Interviewer: The target is a short-chain dehydrogenase of various substrate specificities from Legionella oakridgensis.

Target sequence: MIECLKIIKNRRFYIKIVFITGASSGIGCATALAFARAGYHVIAGVRQISKSAYLEECARVENLNLTLAFIDVADDQSVHSAIESIISRYKKIDILINNAGAGFLGTMEQTTLEQARQVMNVNFFSVWRVTQAVFPTMRKNRSGRIIALERLLSSN

Starting minibinder: MEEEFLVVEIPVGKNFTLEDIEKVLEKLEKIKEEEGRKSLEMKVKYEGRSITFLNEEGLKQYLKRVAK

Computed backbone of the complex, before any changes:
């Protein structure tokens, strides 16, 4: 049964906005929590909301200022839509952290060419896609920082 | 400098179904049109917890997780 949706109009002082891709686990999750604990409004970019439960629980328990956003960094439309939503709502991104990455557990003999292409699409081109989408706003505002967190490919 | 924003609270009860998801999305689209907004900040309240989404795709994934 659906209860009525409730519209709340709020006012808030400006706060620094951090956008992190790949924020559901590992280094991305730890980074998101560190910035949120430091007083930033963190927008946690995740592809699978089902994997963000730990991040959600930490934010709840510590009253952290954290918002989730779906983003698939391998998909141009997903990146454009996510960035547009952030800019429409907050008018800026003060820190962009490119963290989304993928790896394979296995050797070259176990990896198909399609799997290798997918890893390159996520690990190499995602930084380009997201940075291009954010750059016009940072240029207009003459401010912002872009950080890329690189992952090593998994190996034996 | 302050800015007014709109937060849409979405209460989810224990009888929430997959069919209810489309009803929520339809209502959110109507609110966006009526308020002249391209996006909404959407807060889901479920089992004493709340979580905020900036886009409907993330919201939809979450609602599918909690639906019966």
């Amino acid at each position: 049964m659906i209860e009525c949706l409730k519209i709340i109009k709020n006012r808030r002082f400006y706060i620094k906005i951090v956008f992190i891709t790949g924020a559901s686990s590992g280094i991305g999750c730890a980074t998101a929590l560190a910035f949120a604990r430091a007083g930033y409004h963190v927008i946690a970019g995740v592809r699978q909301i089902s994997k963000s439960a730990y991040l959600e629980e930490c934010a709840r328990v510590e009253n952290l200022n954290l918002t989730l956003a779906f983003i698939d960094v391998a998909d141009d439309q997903s990146v454009h839509s996510a960035i547009e939503s952030i800019i429409s709502r907050y008018k800026k991104i003060d820190i962009l952290i490119n963290n989304a990455g993928a790896g394979f557990l296995g050797t070259m003999e176990q990896t198909t060419l399609e799997q290798a292409r997918q890893v390159m699409n996520v690990n190499f081109f995602s930084v380009w896609r997201v940075t291009q989408a954010v750059f016009p706003t940072m240029r207009k505002n003459r401010s912002g920082r872009i950080i890329a967190l690189e992952r090593l490919l998994s190996s034996n | 400098m302050e800015e007014e924003f709109l937060v849409v609270e979405i209460p989810v009860g224990k009888n929430f179904t997959l069919e209810d998801i489309e009803k929520v999305l339809e209502k959110l689209e109507k609110i966006k049109e009526e308020e002249g907004r391209k996006s909404l900040e959407m807060k889901v309240k479920y089992e004493g917890r709340s979580i905020t989404f900036l886009n409907e795709e993330g919201l939809k994934q979450y609602l599918k997780r909690v639906a019966k």

Every structure and outcome here is computed rather than measured.

The first swap is I10F. What does the binder's Ile10 touch, and how does phenylalanine fare?

Designer: Ile10, on the binder's first strand, rests against the target's Leu5. The variant ranks worse. It has no reliable modelled placement, so its contacts are unknown, but the ring may be too bulky for the space beside Leu5.

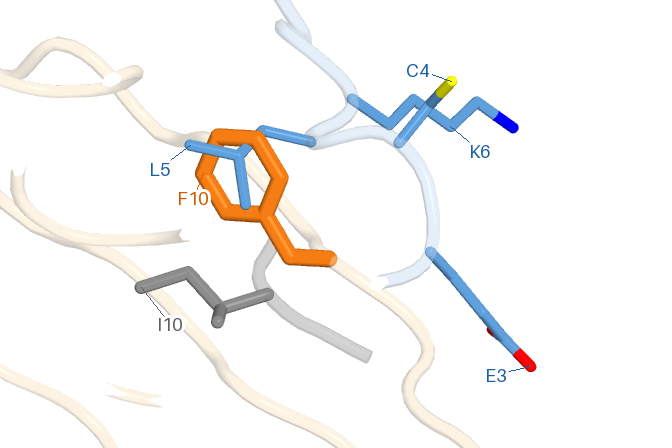
I10F near target Glu3, Cys4, Leu5 and Lys6, overlaid on the earlier pose, with the old side chain gray, the new one orange and target residues blue. Dashes in these pictures mark polar contacts in a single prediction; the discussion ignores those that don't recur across predictions.

Interviewer: Val24, in the binder's first helix, meets the target's Ile2. What does V24T do?

Designer: Computed binding holds about level, so the incumbent stays. Threonine still touches Ile2, and binder Glu9 picks up a contact with target Lys6. Threonine has nearly valine's shape, which seems enough here despite its hydroxyl.

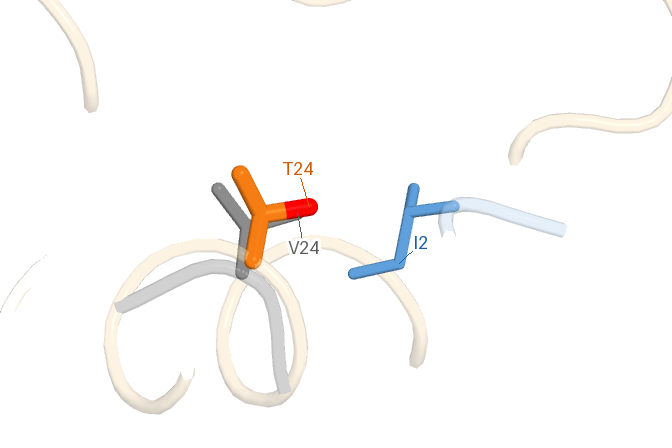
V24T beside target Ile2.

Interviewer: And N55D?

Designer: The binder's loop residue Asn55 lies against target Ala69 and Phe70, and hydrogen-bonds to the Phe70 backbone. With aspartate, computed binding goes down. The pose is uncertain, so I can only infer a cause: asparagine's amide can donate a hydrogen bond, while aspartate cannot and brings a charge that is costly to bury.

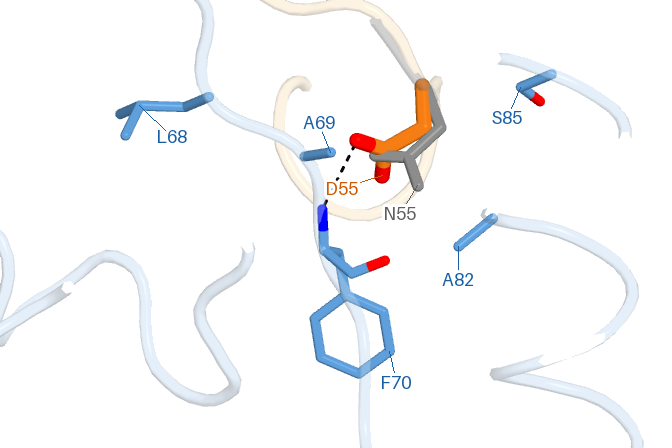
N55D with target Leu68, Ala69, Phe70, Ala82 and Ser85.

Interviewer: Val7, on the binder's first strand, pairs backbone to backbone with target Ile8. What about V7T?

Designer: It ranks better and becomes the incumbent. The pairing survives, as suits another branched residue that favors strands. Elsewhere, binder Glu35 gains a salt bridge to target Lys9, and binder Leu40 and Glu41 make new contacts with target Arg89, while binder Leu54 loses touch with target Ile43, Arg89 and Tyr90. The gain may come from this wider resettling.

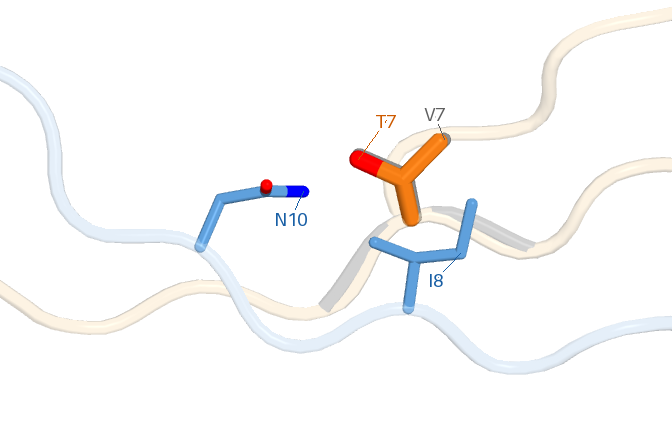
V7T beside target Ile8 and Asn10.

Interviewer: What happens with E3D?

Designer: Glu3, in the binder's opening loop, only grazes target Asn10, Arg11, Arg12, Arg89 and Lys91. Computed binding goes up, and the swap is kept. Asp3 forms a salt bridge with Arg12. The charge is unchanged, so the shorter side chain probably just positions it better against this basic patch.

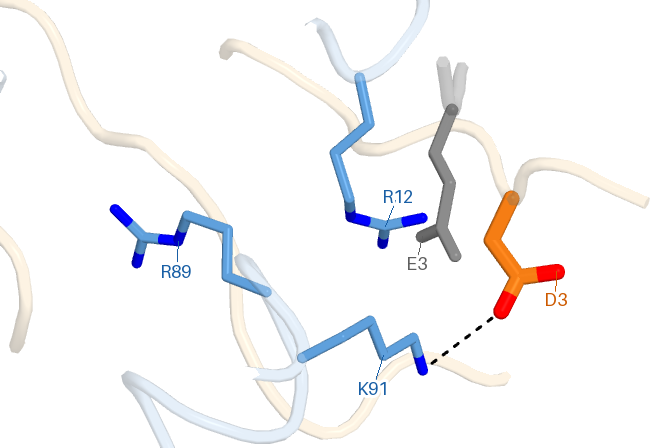
E3D with target Arg12, Arg89 and Lys91.

Interviewer: E9D is the same shortening. Binder Glu9 pairs with the backbone of target Lys6 and leans on Ile8. How does it go?

Designer: This variant ranks far worse. Asp9 keeps the backbone bond but loses Ile8. Binder Ser39, Leu40 and Leu54 also lose hydrogen bonds to target Arg89, though binder Glu41 gains a salt bridge there. Glutamate's extra methylene probably supplies the contact with Ile8, and aspartate is generally less comfortable within a strand.

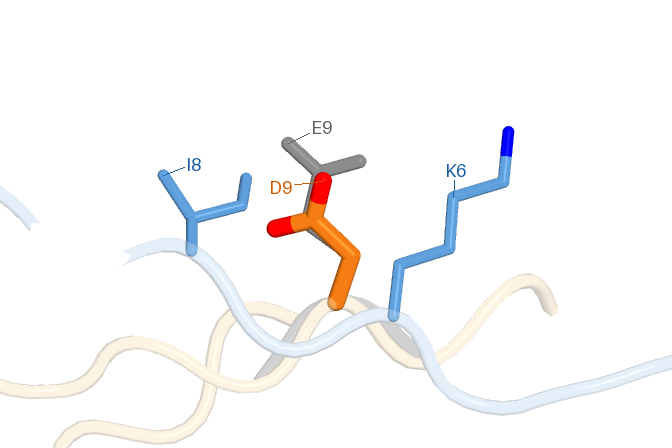
E9D beside target Lys6 and Ile8.

Interviewer: Then what about E9Y, replacing that same glutamate next to Lys6 and Ile8?

Designer: Computed binding again goes far down, and the incumbent keeps Glu9. No dependable pose emerges. Tyrosine suits strands, so strand preference cannot explain both results. My inference is that the position needs glutamate's combination of reach, slenderness and charge.

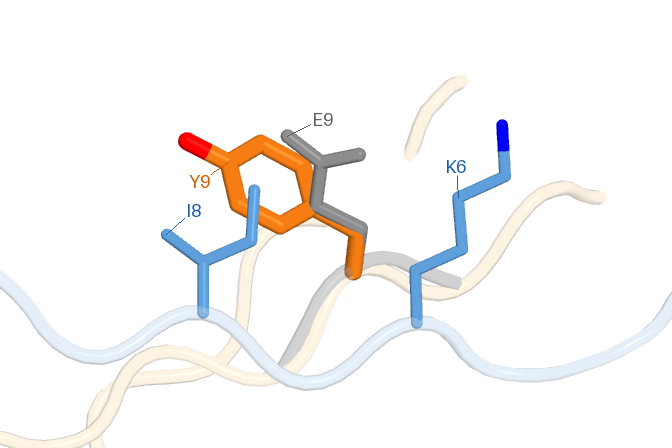
E9Y beside target Lys6 and Ile8.

Interviewer: The next variant combines S39V and F53I. What are those residues doing?

Designer: Binder Ser39, in a loop, touches target Ser85 and hydrogen-bonds to Arg89. Phe53, on the binder's third strand, sits against target Ile49 and Leu68. The pair ranks far worse, with no trustworthy placement. Isoleucine may underfill the ring's hydrophobic site, or valine may crowd the loop, but I cannot separate the two.

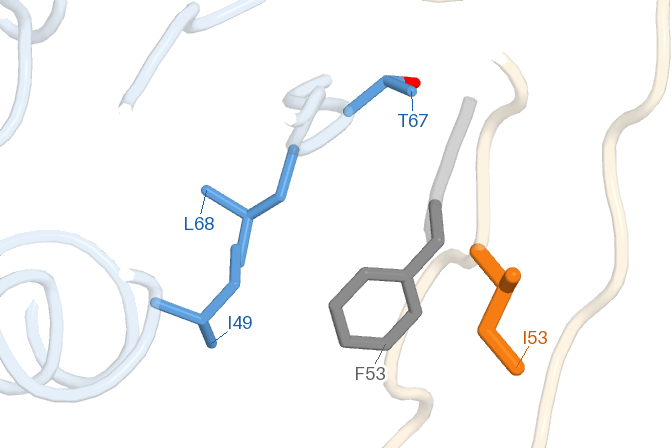
F53I with target Ile49, Thr67 and Leu68, overlaid on the earlier pose.

Interviewer: How about F5Q with P11N, both on the binder's first strand?

Designer: Phe5 pairs with the backbone of target Asn10 and lies against Asn10, Arg12 and Arg89, while Pro11 touches target Glu3 and Leu5. Computed binding goes down. Gln5 keeps the backbone bond and both arginines but otherwise loses contact with Asn10, and Asn11 only brushes target Ile2, Glu3 and Cys4. Hydrogen bonds around Arg89 also change partners. Losing proline's rigidity and snug fit could matter, though either swap may be responsible.

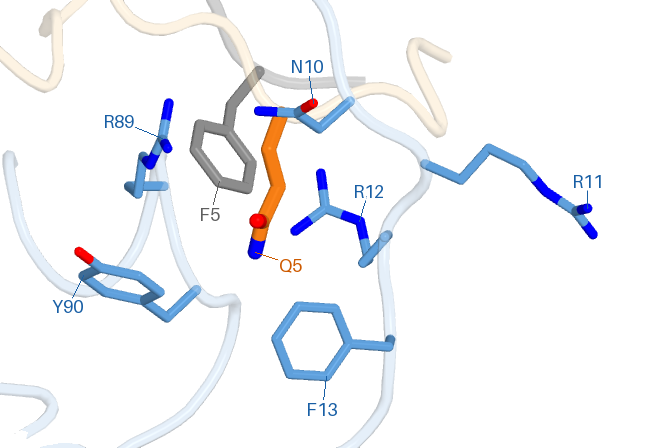
F5Q with target Asn10, Arg11, Arg12, Phe13, Arg89 and Tyr90.

Interviewer: Arg65, in the binder's second helix, forms a salt bridge with target Glu56. What comes of R65Y?

Designer: It ranks far worse, and the prediction cannot settle on a binding position. Tyrosine cannot supply the positive charge that complements Glu56, and its stiff ring may fit poorly where a flexible chain lay.

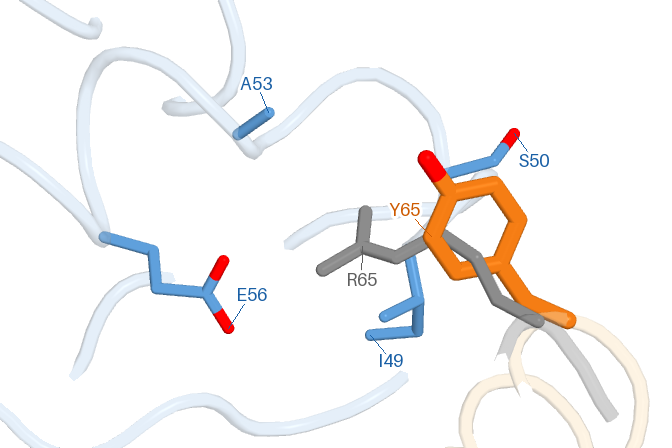
R65Y with target Ile49, Ser50, Ala53 and Glu56.

Interviewer: Now F5D, S39A and I51V come together. Where does each start?

Designer: Binder Phe5 still pairs with target Asn10 and touches Arg12 and Arg89. Binder Ser39 meets Ser85 and hydrogen-bonds to Arg89, and Ile51, on the third strand, skims target Glu56 and Leu68. Computed binding goes up, and all three are carried forward.

Asp5 keeps the backbone pairing and forms salt bridges with both arginines. Ala39 retains Ser85 without the hydrogen bond, and Val51 settles against Glu56 and Leu68. Binder Glu41 also bridges to Arg89, and binder Leu54 regains side-chain contact with Arg89 and Tyr90, although several hydrogen bonds disappear. Charge matching is an appealing explanation, since the earlier, neutral glutamine could not offer it, but no swap here is isolated.

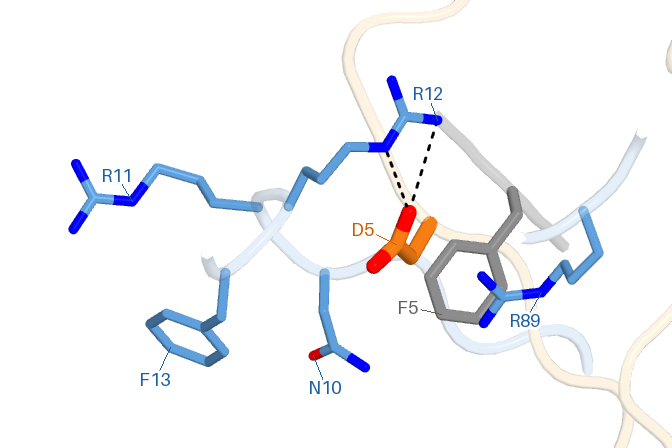
F5D with target Asn10, Arg11, Arg12, Phe13 and Arg89.

Interviewer: The binder's loop residue Asn15 makes only glancing contact with target Met1. What does N15Y do?

Designer: Computed binding goes far down, leaving no credible pose. So faint a contact does not explain that. Asparagine can adopt backbone angles that most residues avoid, so it may be shaping the binder's own loop.

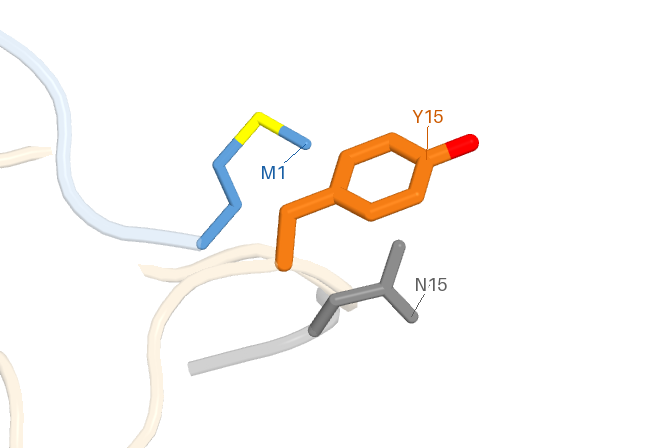
N15Y near target Met1, overlaid on the earlier pose.

Interviewer: And L54F?

Designer: Leu54, in the loop after the binder's third strand, bonds to the backbone of target Leu68 and nestles among Ala69, Ser85, Ile86, Arg89 and Tyr90. Phenylalanine ranks far worse. Its placement is uncertain, but a site this enclosed probably lacks room for the ring, and crowding could disturb the backbone pairing too.

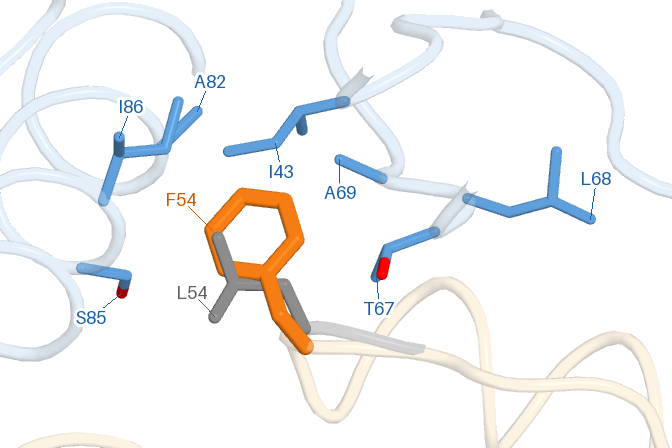
L54F with target Ile43, Thr67, Leu68, Ala69, Ala82, Ser85 and Ile86.

Interviewer: Asp20, in the binder's first helix, touches target Ile2. Does D20T change anything?

Designer: The ranking is essentially unchanged, and the incumbent keeps aspartate. Threonine touches Ile2 as well, which suggests that this contact does not depend on charge.

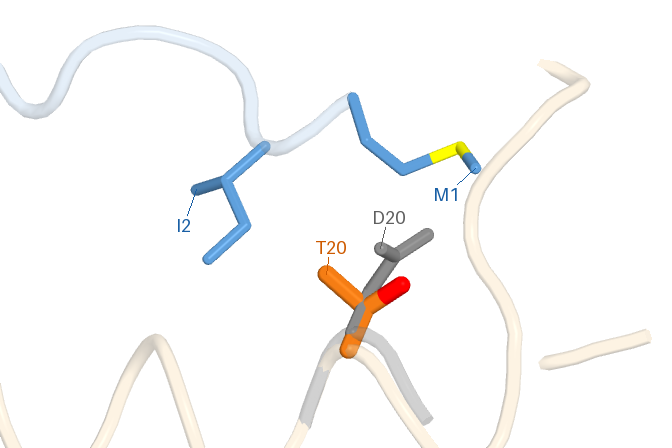
D20T beside target Met1 and Ile2.

Interviewer: What about L40V?

Designer: In the incumbent, the binder's loop residue Leu40 has no lasting contact with the target. The variant ranks better and takes over. Val40 only just reaches target Arg89, too little to account for the gain. It might help shape the loop leading into the binder's second strand.

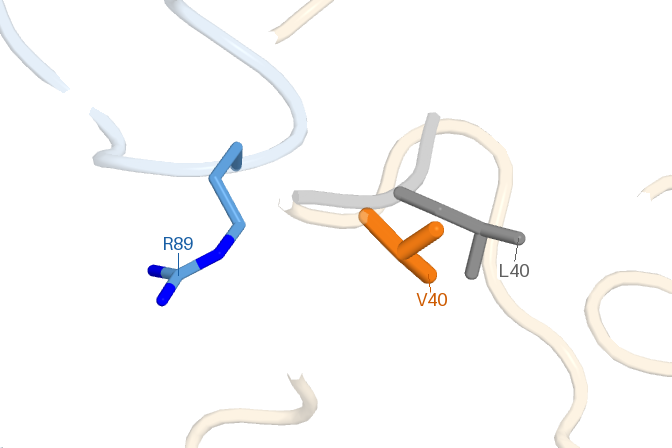
L40V near target Arg89.

Interviewer: How does L28V with S50T fare?

Designer: Leu28, in the binder's first helix, rests on target Leu5, while Ser50, on its third strand, makes no regular target contact. Computed binding goes up, and both swaps stay. Val28 now hardly reaches Leu5, and Thr50 stays clear of the target. Binder Leu6 gains contact with target Lys9, while binder Val51 loses Leu68. These contacts give no clear explanation. Threonine may steady the strand, but neither swap can be credited alone.

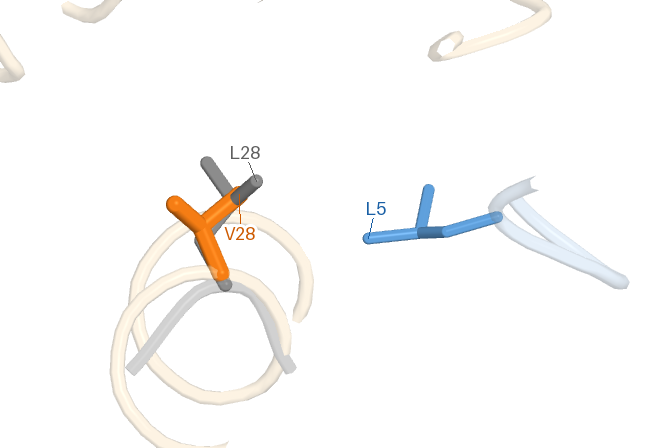
L28V beside target Leu5.

Interviewer: And V24I with E33K, both in the binder's first helix?

Designer: Val24 touches target Ile2, and Glu33 has no consistent partner on the target. The variant ranks about level, so the incumbent stands. Ile24 keeps the Ile2 contact, and Lys33 finds no partner either. Together with the earlier threonine, this suggests that position 24 tolerates modest changes among branched side chains.

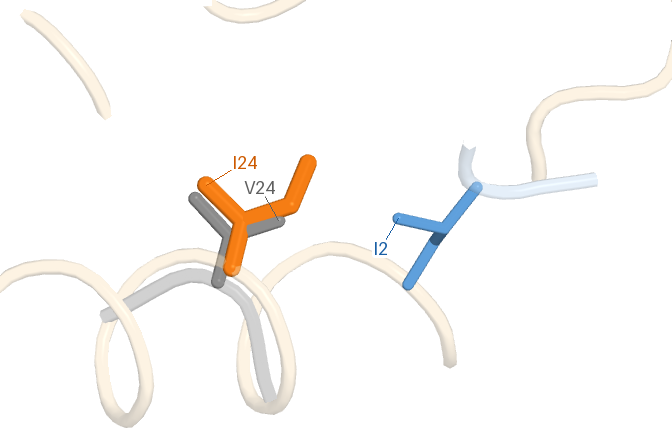
V24I beside target Ile2.

Interviewer: Which design comes out best overall?

Designer: The incumbent carrying E3D, F5D, V7T, L28V, S39A, L40V, S50T and I51V. It ranks far better than the start, and its interface is predicted with confidence.

Final sequence: MEDEDLTVEIPVGKNFTLEDIEKVLEKVEKIKEEEGRKAVEMKVKYEGRTVTFLNEEGLKQYLKRVAK

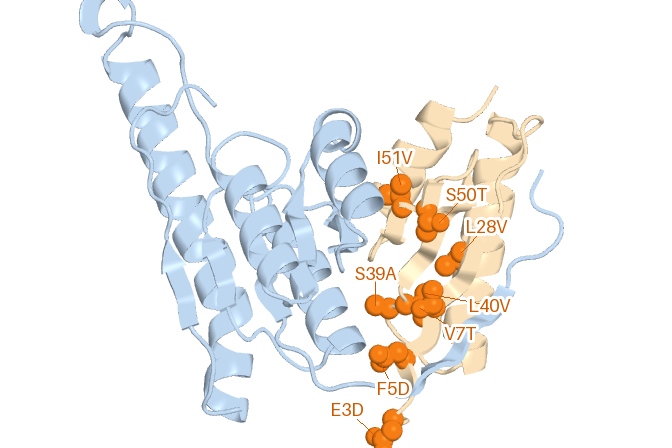
The whole final complex, with the target pale blue, the binder pale orange and side chains that differ from the start as orange spheres.

Interviewer: So what does this target want from a binder?

Designer: The predictions favor backbone pairing in two places. Binder positions 5, 7 and 9 run along target Asn10, Ile8 and Lys6, and positions 52 and 54 pair with target Leu68. Threonine is favored at 7, and glutamate at 9 over both aspartate and tyrosine.

They also favor acidic side chains facing target Arg12 and Arg89, with binder Asp5 and Glu41 forming salt bridges there. Aspartate at 3 helps in its own right, though it ends up meeting Arg12 through the backbone, while the support for Asp5 comes from a combined variant.

Hydrophobic contacts appear to need the right size: binder Ile10 against target Leu5, Leu54 beside target Ile86 and Tyr90, and probably Phe53 against target Ile49 and Leu68. Position 55 favors a neutral amide bonding to the backbone of target Phe70. Arg65 is worth keeping, although its salt bridge is not evident in the final model. Positions 20 and 24, by target Ile2, are more forgiving.

The predictions argue against aspartate at 55 and against aromatic rings at 9, 10, 15, 54 and 65. At all five of those positions, the original, smaller or more flexible side chain ranks better.